Scientist: The target is an arylsulfatase regulator from Clostridium: MRYNNSNAYYEGDYNQCAYNYKEVNLNICSHLERYIIDIKNLIFKPKSKTKDFFQFDNKIQVFVNDNTIIIMINITDKCSLSCNNCNIEGNRIKINVDEKEIVKSVKKILEYYSNQIEKCDLVFYGGDPLVDFDKILYIYDNLGGNYHVNIITNGFLLTDEIIKVIVNRDISVYVNFDLGTKNKICERIKDNLLKYKKKYAYSNNIKIITHYNFHSNLEKLDKFYEESKLQIAILKEDYSEHLKYYDKIEQSIIDGYLDQYRNLTNKYKLYKKQGKECSSFLKQFLNYN

The starting minibinder is: MRVLSLKVTPRYAFELRGQIFSLDRVEYRTEDDDGVIVDHDTQAMPVFDAETGELLSADFARR

Predicted structure:
């Protein structure tokens, strides 16, 4: 069996054959391969129309699906961090937001769809939108009515003050955070999230989006989410820029990942037998794979 | 036309109603039949089922 990042020629029922080393595709490779194929197909055969979404300008994208609208607002190019894996600082598009103009634009968009839409989500992104949290609140306060506000952040600026506003206003926050790095920035983000969960144990306002790959310490992730009870969604890393890099992952790293997968599968089976609740990470990871 | 390179870089994601929306930077280089080289810098938005991790759709979010 050829070992590379894609494992593209694994054809077994990997959901049922998790322990067969040759047949463990981990779904990661299958999903990554399909995504890369879909991107390549879009380059060769782009859709002639994109009725369900469009770029309004360089700050606003609109996605319409049946009776819902998602309005994505690129609120700032500023960020509190310089991350090696963060493309925010690599994106040199200057964003100068006048929040009054954003309110006007969003109102026009909502009026245009007023007969079709029952649910509206505003999604603030950019660099780190919390840098300009005051602009987000301005827009929130001046649109009125029946919108749900969502913020995509790295979590570094999640102070007690901002968290209080998030909870009191019922704002959803998605912290894109990978636990596996030991540095002061990641420890601060982790501390912010743990303080939030301790004070607002009943809250569902903040959810972590975490990526995993062959270098991830899956057992440490499982332990952390088992102990902290933080709500998460996991996402496979699709590093297709790195199609060349799949061939460069050392076999020992792949073997270590597969050993962790095996250990977590055994832990899941043991907990089910004992009637114990698995972490949300473990449930999702094994359901994905 | 042919594609000379393709680079997809995950940026960030959010979840709505059981679906994960990921915003990915897509950079690719093409050569047309006349040998003209064009560099493209765009964004794709794959959508995943949050429970199963299944890819539900993918499209360019910015053209």
């Amino acid at each position: 069996m050829r070992y590379n990042n894609s494992n593209a020629y694994y054809e077994g029922d990997y959901n049922q054959c998790a322990y067969n080393y040759k047949e463990v595709n981990l779904n990661i490779c299958s999903h990554l391969e399909r995504y890369i194929i879909d991107i390549k197909n879009l380059i060769f055969k782009p859709k002639s129309k994109t009725k369900d979404f469009f770029q309004f300008d360089n700050k606003i994208q609109v996605f319409v699906n049946d009776n819902t609208i998602i309005i994505m607002i690129n609120i700032t190019d500023k960020c509190s961090l310089s991350c090696n894996n963060c493309n925010i600082e690599g994106n040199r598009i200057k964003i100068n937001v006048d929040e009054k103009e954003i309110v006007k634009s969003v109102k026009k968009i909502l009026e245009y769809y007023s007969n079709q839409i029952e649910k509206c989500d505003l999604v603030f992104y950019g660099g780190d939108p919390l840098v300009d949290f005051d602009k987000i609140l301005y827009i929130y306060d001046n649109l009125g009515g029946n919108y749900h506000v969502n913020i995509i952040t790295n979590g570094f600026l999640l102070t007690d003050e901002i968290i209080k506003v998030i909870v009191n206003r019922d704002i959803s926050v998605y912290v894109n955070f990978d636990l596996g790095t030991k540095n002061k920035i990641c420890e601060r983000i982790k501390d912010n999230l743990l303080k939030y969960k301790k004070k607002y144990a009943y809250s569902n306002n903040i959810k972590i989006i975490t990526h995993y790959n062959f270098h991830s310490n899956l057992e440490k992730l499982d332990k952390f989410y088992e102990e902290s009870k933080l709500q998460i969604a996991i996402l496979k890393e699709d590093y297709s820029e790195h199609l060349k890099y799949y061939d460069k992952i050392e076999q020992s790293i792949i073997d270590g990942y597969l050993d962790q997968y095996r250990n977590l599968t055994n832990k899941y089976k043991l907990y089910k037998k004992q009637g114990k609740e698995c972490s949300s990470f473990l449930k999702q990871f094994l359901n994905y794979n | 036309m042919r594609v000379l390179s393709l680079k997809v870089t995950p940026r960030y994601a959010f979840e709505l109603r059981g679906q994960i929306f990921s915003l990915d930077r897509v950079e690719y280089r093409t050569e047309d039949d006349d040998g003209v080289i064009v560099d493209h810098d765009t964004q794709a938005m794959p959508v995943f089922d949050a429970e199963t991790g299944e890819l539900l759709s993918a499209d360019f979010a910015r053209r």

Colleague: All structures and binding outcomes here come from prediction rather than measurement.

Scientist: Is the binder's Val8 to Leu variant predicted to retain less affinity than the starting design?

Colleague: No, about the same, so it isn't kept. Valine, in the binder's first strand, rests against target Tyr35. The longer leucine also reaches target Ile39, without evident benefit.

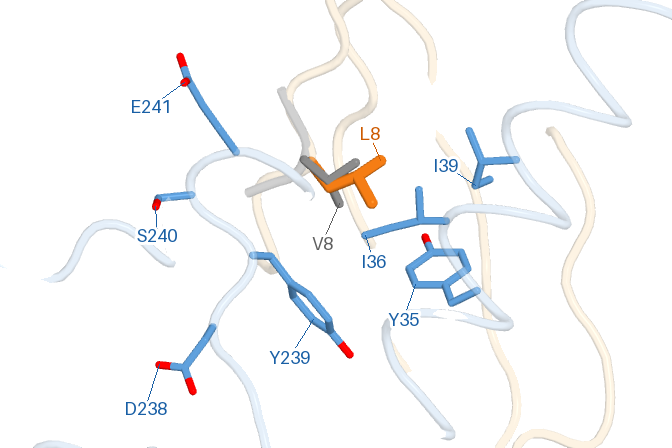
Val8 to Leu near target Tyr35 and Ile39, with the old side chain gray, the new one orange and target residues blue. Throughout, dashed lines are the polar contacts of just the one model drawn; the text goes by what most predictions agree on, which may be fewer bonds.

Scientist: Do Phe14 to Ala and Ala61 to Pro improve predicted recognition?

Colleague: No, it worsens sharply, and the binder can't be placed reliably. Its Phe14 lies against target Met72, Val123, Ile152 and Tyr174, a hydrophobic patch alanine probably can't fill. Proline could also distort the tail beside target Phe53, so the blame is uncertain.

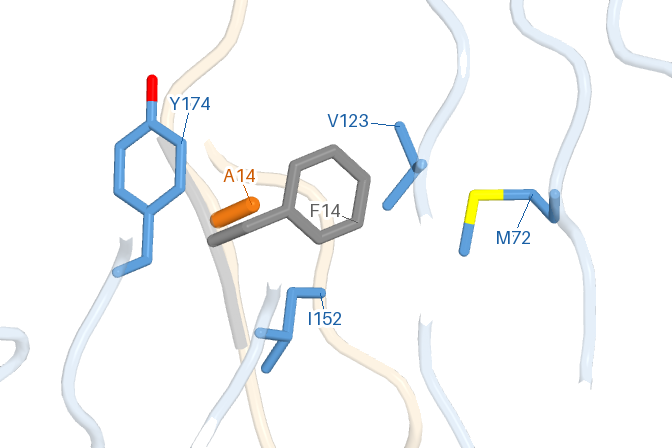
Phe14 to Ala, with target Met72, Val123, Ile152 and Tyr174.

Scientist: Is Tyr28 to Trp predicted to be an improvement?

Colleague: Yes, and it becomes the running best. Either ring, on the second strand, touches target Ile43. The larger one may seat the binder differently, since binder Leu6, Ala13 and Arg62 gain contacts while Met1 and Thr9 lose some.

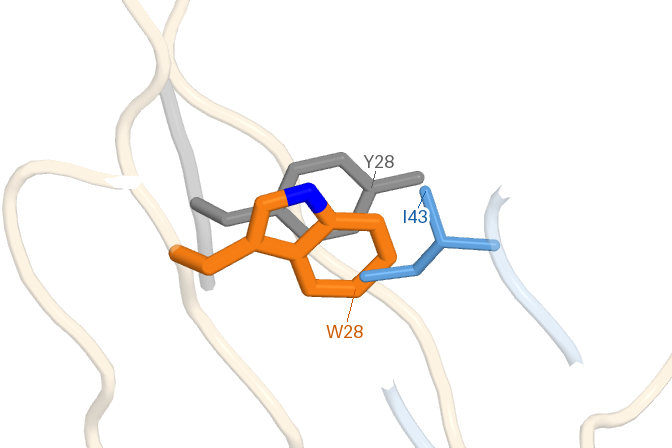
Tyr28 to Trp beside target Ile43.

Scientist: Does the variant with Lys7 to Arg and Gly53 to Asp retain less predicted affinity than the running best?

Colleague: Yes, far less. The binder shifts, position 7 trades target Glu241 for Tyr246, and position 53 loses its backbone hydrogen bond to target His31. That loop may need glycine's flexibility, though either mutation could be responsible.

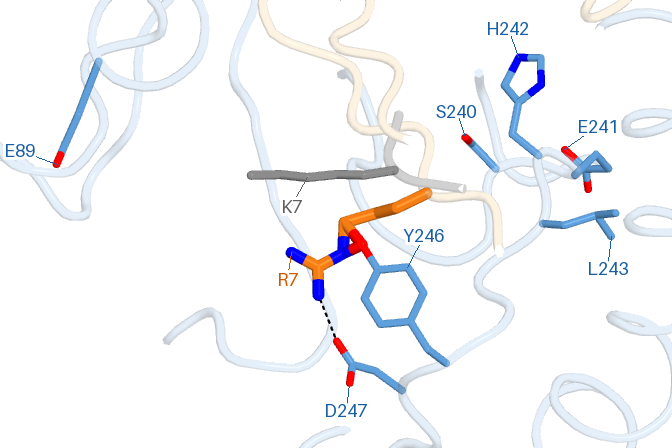
Lys7 to Arg, with target Glu241 and Tyr246.

Scientist: Do Leu6 to Ile and Ser57 to Gly improve modelled recognition?

Colleague: No, it worsens. Isoleucine keeps leucine's contact with target Ile36 but loses Leu243, while glycine gives up a faint touch on target Lys51. Altered branching or a looser fourth strand might explain it.

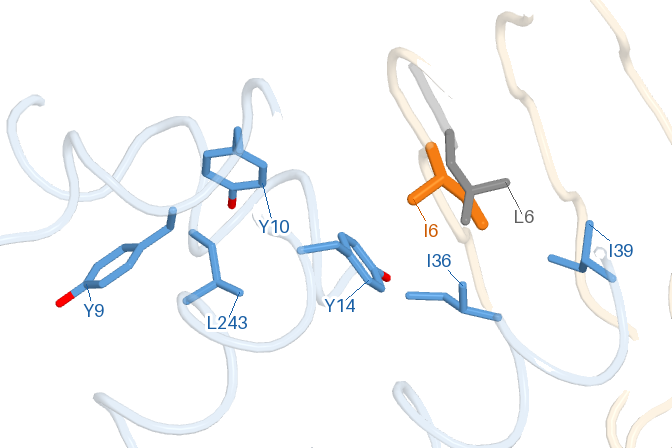
Leu6 to Ile near target Ile36 and Leu243.

Scientist: Are Glu15 to Ala and Leu16 to Phe expected to improve on the running best?

Colleague: No, they are a large step backward, with no dependable placement. Binder Glu15 lies along target Tyr174 and Lys207, forming a salt bridge with the lysine, and binder Leu16 meets target Ile70 and Asp121. Alanine may cover too little, or phenylalanine may crowd its site.

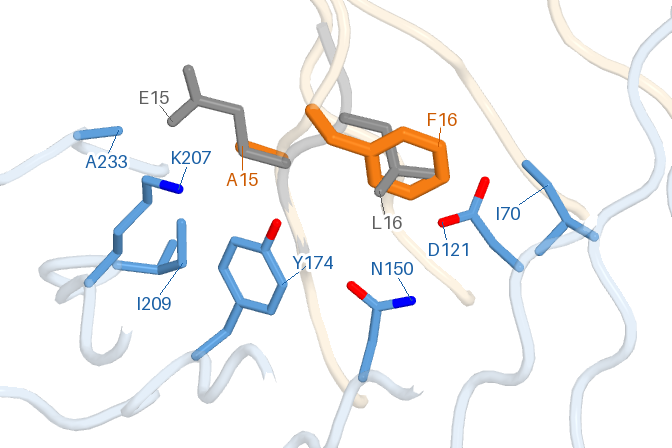
Glu15 to Ala and Leu16 to Phe, with target Ile70, Asp121, Tyr174 and Lys207.

Scientist: Does Leu56 to Val retain less predicted affinity?

Colleague: Yes, less. Leucine only grazes target Arg34 and valine makes no lasting contact, yet the binder moves, and its Phe14, Phe21 and Met45 lose packing. The effect may be indirect, through the binder's fold.

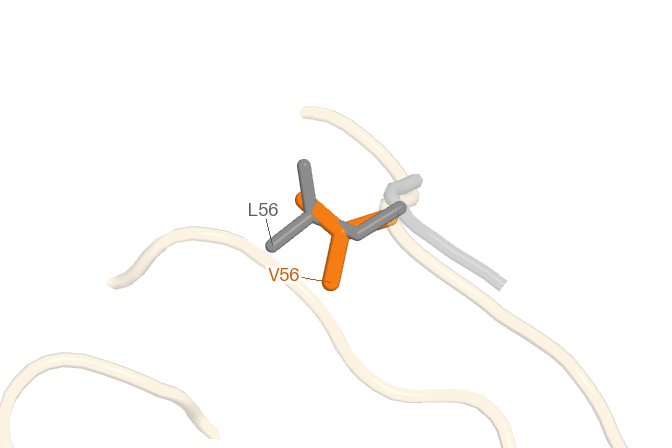
Leu56 to Val, with no target residue near enough to draw.

Scientist: Does Phe14 to His improve predicted recognition?

Colleague: No, it falls steeply, and no convincing complex emerges. This single mutation isolates position 14. Histidine keeps a ring but is smaller and more polar, which probably suits target Ile70, Met72, Val123 and Ile152 poorly.

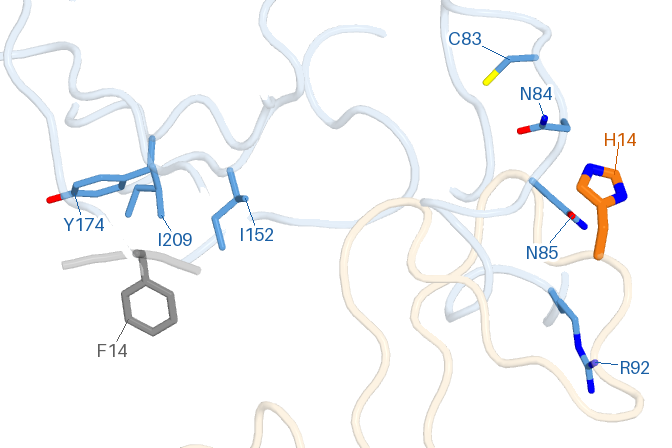
Phe14 to His, with the variant laid onto the earlier design's pose, near target Ile152 and Tyr174.

Scientist: Are Glu15 to Leu and Ala61 to Val predicted to be an improvement?

Colleague: Yes, and both join Trp28 in the running best. Leucine gives up the salt bridge but keeps the packing against target Tyr174 and Lys207 and the backbone hydrogen bond to Tyr174, so the charge appears dispensable. Valine extends the tail's contact from target Phe53 to Phe54 and Gln55. Either could supply the gain.

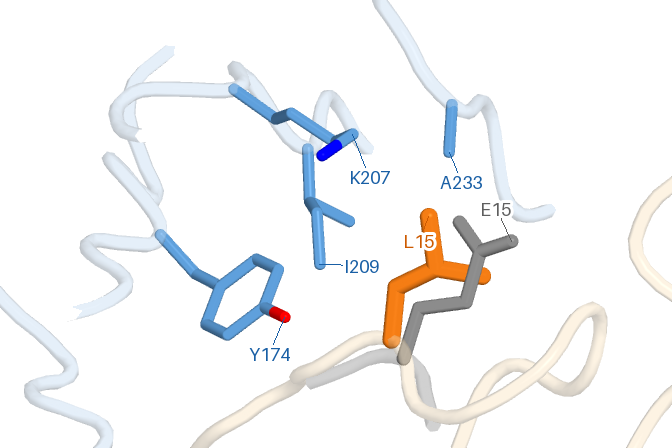
Glu15 to Leu beside target Tyr174 and Lys207.

Scientist: Do Leu6 to Glu and Trp28 to Phe leave less predicted affinity?

Colleague: Yes, much less, and the binder is displaced. Glutamate leaves target Ile36 and forms a backbone hydrogen bond to target Ser240. Position 28 slides from target Ile39 to Ile43. Both mutations plausibly thin the hydrophobic cover on that helical side.

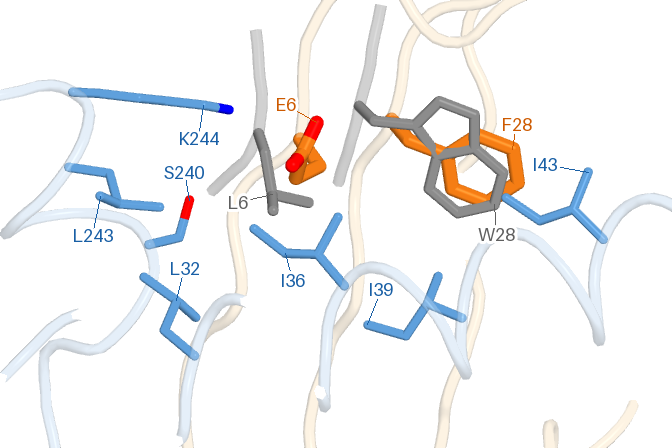
Leu6 to Glu and Trp28 to Phe, with target Ile36, Ile39, Ile43 and Ser240.

Scientist: Do Ala50 to Leu and Phe60 to Ala improve computed recognition?

Colleague: No, it worsens greatly, and the pose changes. Position 50 loses its backbone hydrogen bond to target Tyr288. Binder Phe60 covers target Tyr35, Asp38 and Ile39, whereas alanine meets only Ile43. Either loss could unseat the binder.

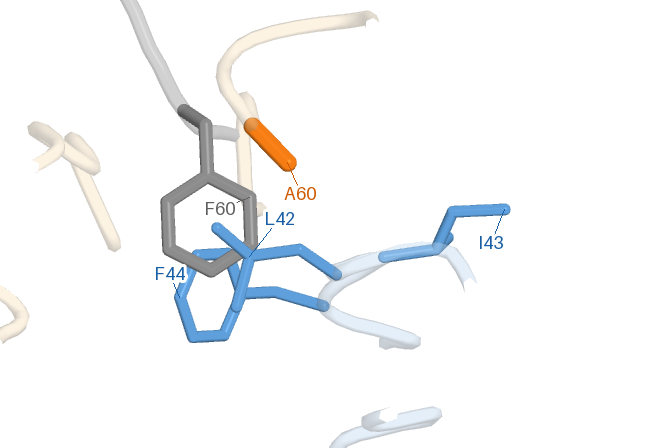
Phe60 to Ala, with the old binder laid onto the new pose, near target Leu42, Ile43 and Phe44.

Scientist: Are Arg11 to Met and Val61 to Glu predicted to improve on the running best?

Colleague: No, they come out roughly equal and aren't kept. Methionine settles against target Ile88 and Asn91, which arginine only brushes. Glutamate keeps target Phe53 and Phe54 and hydrogen-bonds to Gln61, but binder Arg62 loses its backbone bond to target Gln55. Gains and losses may cancel.

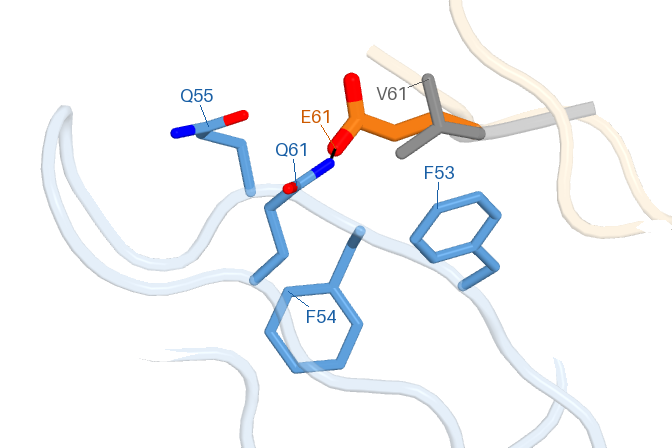
Val61 to Glu, with target Phe53, Phe54, Gln55 and Gln61.

Scientist: Do Leu23 to Asn and Ala58 to Gly leave less modelled affinity?

Colleague: Yes, far less, and the placement becomes uncertain. Binder Leu23 leans on target Tyr125, and binder Ala58 on target Arg34 and Tyr35. Both substitutions remove nonpolar surface and could destabilize their strands.

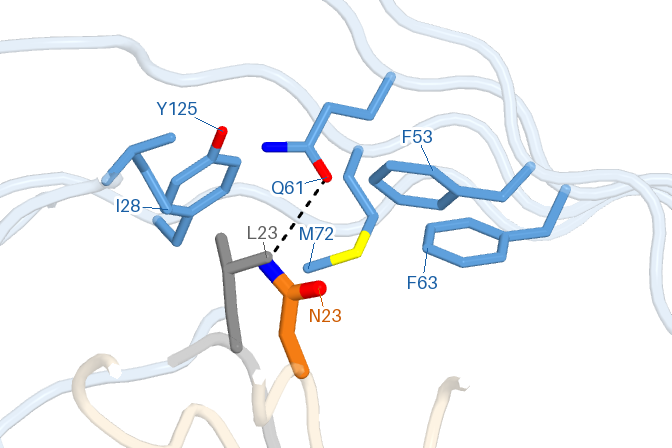
Leu23 to Asn near target Phe53, Met72 and Tyr125.

Scientist: Does Glu51 to Ile improve predicted recognition?

Colleague: No, it worsens. This loop position keeps its backbone hydrogen bond to target Asn287, so its own contacts don't explain the decline. Farther away, binder Val3, Val8 and Pro10 lose contacts.

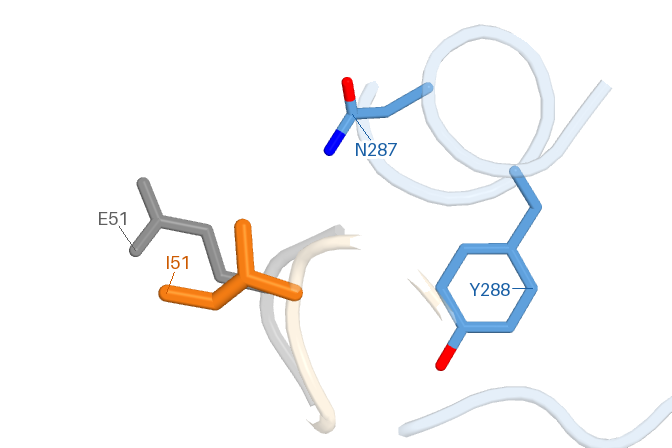
Glu51 to Ile beside target Asn287 and Tyr288.

Scientist: Is Leu55 to Tyr predicted to be an improvement?

Colleague: No, it is a big step backward. Leucine, in a loop, fits against target Ser30, His31 and Arg34. Tyrosine leaves Ser30, reaches target Tyr35 and hydrogen-bonds to Asp38, but the binder shifts and its first strand's contacts rearrange. The ring may be too bulky here.

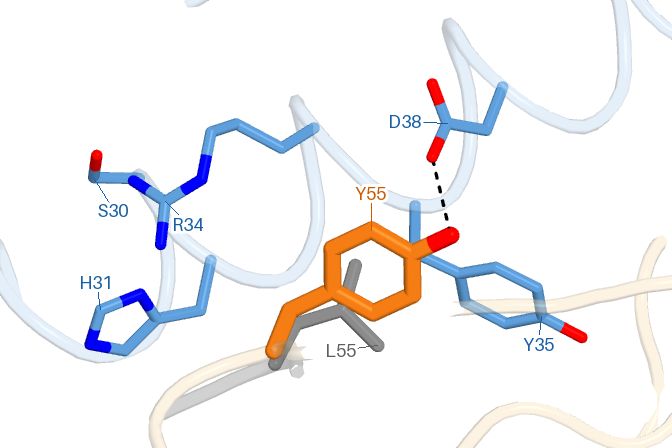
Leu55 to Tyr, with target Ser30, His31, Arg34, Tyr35 and Asp38.

Scientist: Which design is best overall?

Colleague: The one carrying Tyr28 to Trp, Glu15 to Leu and Ala61 to Val, predicted to bind far better than the start: MRVLSLKVTPRYAFLLRGQIFSLDRVEWRTEDDDGVIVDHDTQAMPVFDAETGELLSADFVRR

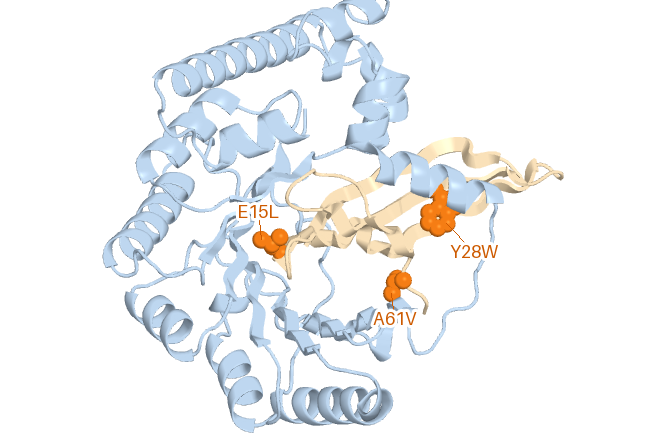
The final complex, with the target pale blue, the binder pale orange and side chains that differ from the start as orange spheres.

Scientist: What does this target want from a binder?

Colleague: The predictions favor a first strand that hydrogen-bonds through its backbone to target Tyr174 and Asn176 and sets a large nonpolar ring, Phe14, into the patch around target Met72 and Ile152. On the helical side, around target His31 to Ile39, they favor Trp28 and Leu55, with Leu56 perhaps supporting the fold. Binder Leu6, Leu16, Leu23 and Phe60 also supply hydrophobic packing, though their mutations come only in pairs. Leu15 and Val61 are favored together, while position 8 accepts valine or leucine.

Avoid a small or polar residue at binder position 14, tyrosine at 55 and valine at 56. Be cautious with binder Ala50, Glu51 and Gly53 in the loop, and don't expect an extra contact to pay off if it displaces the rest of the binder.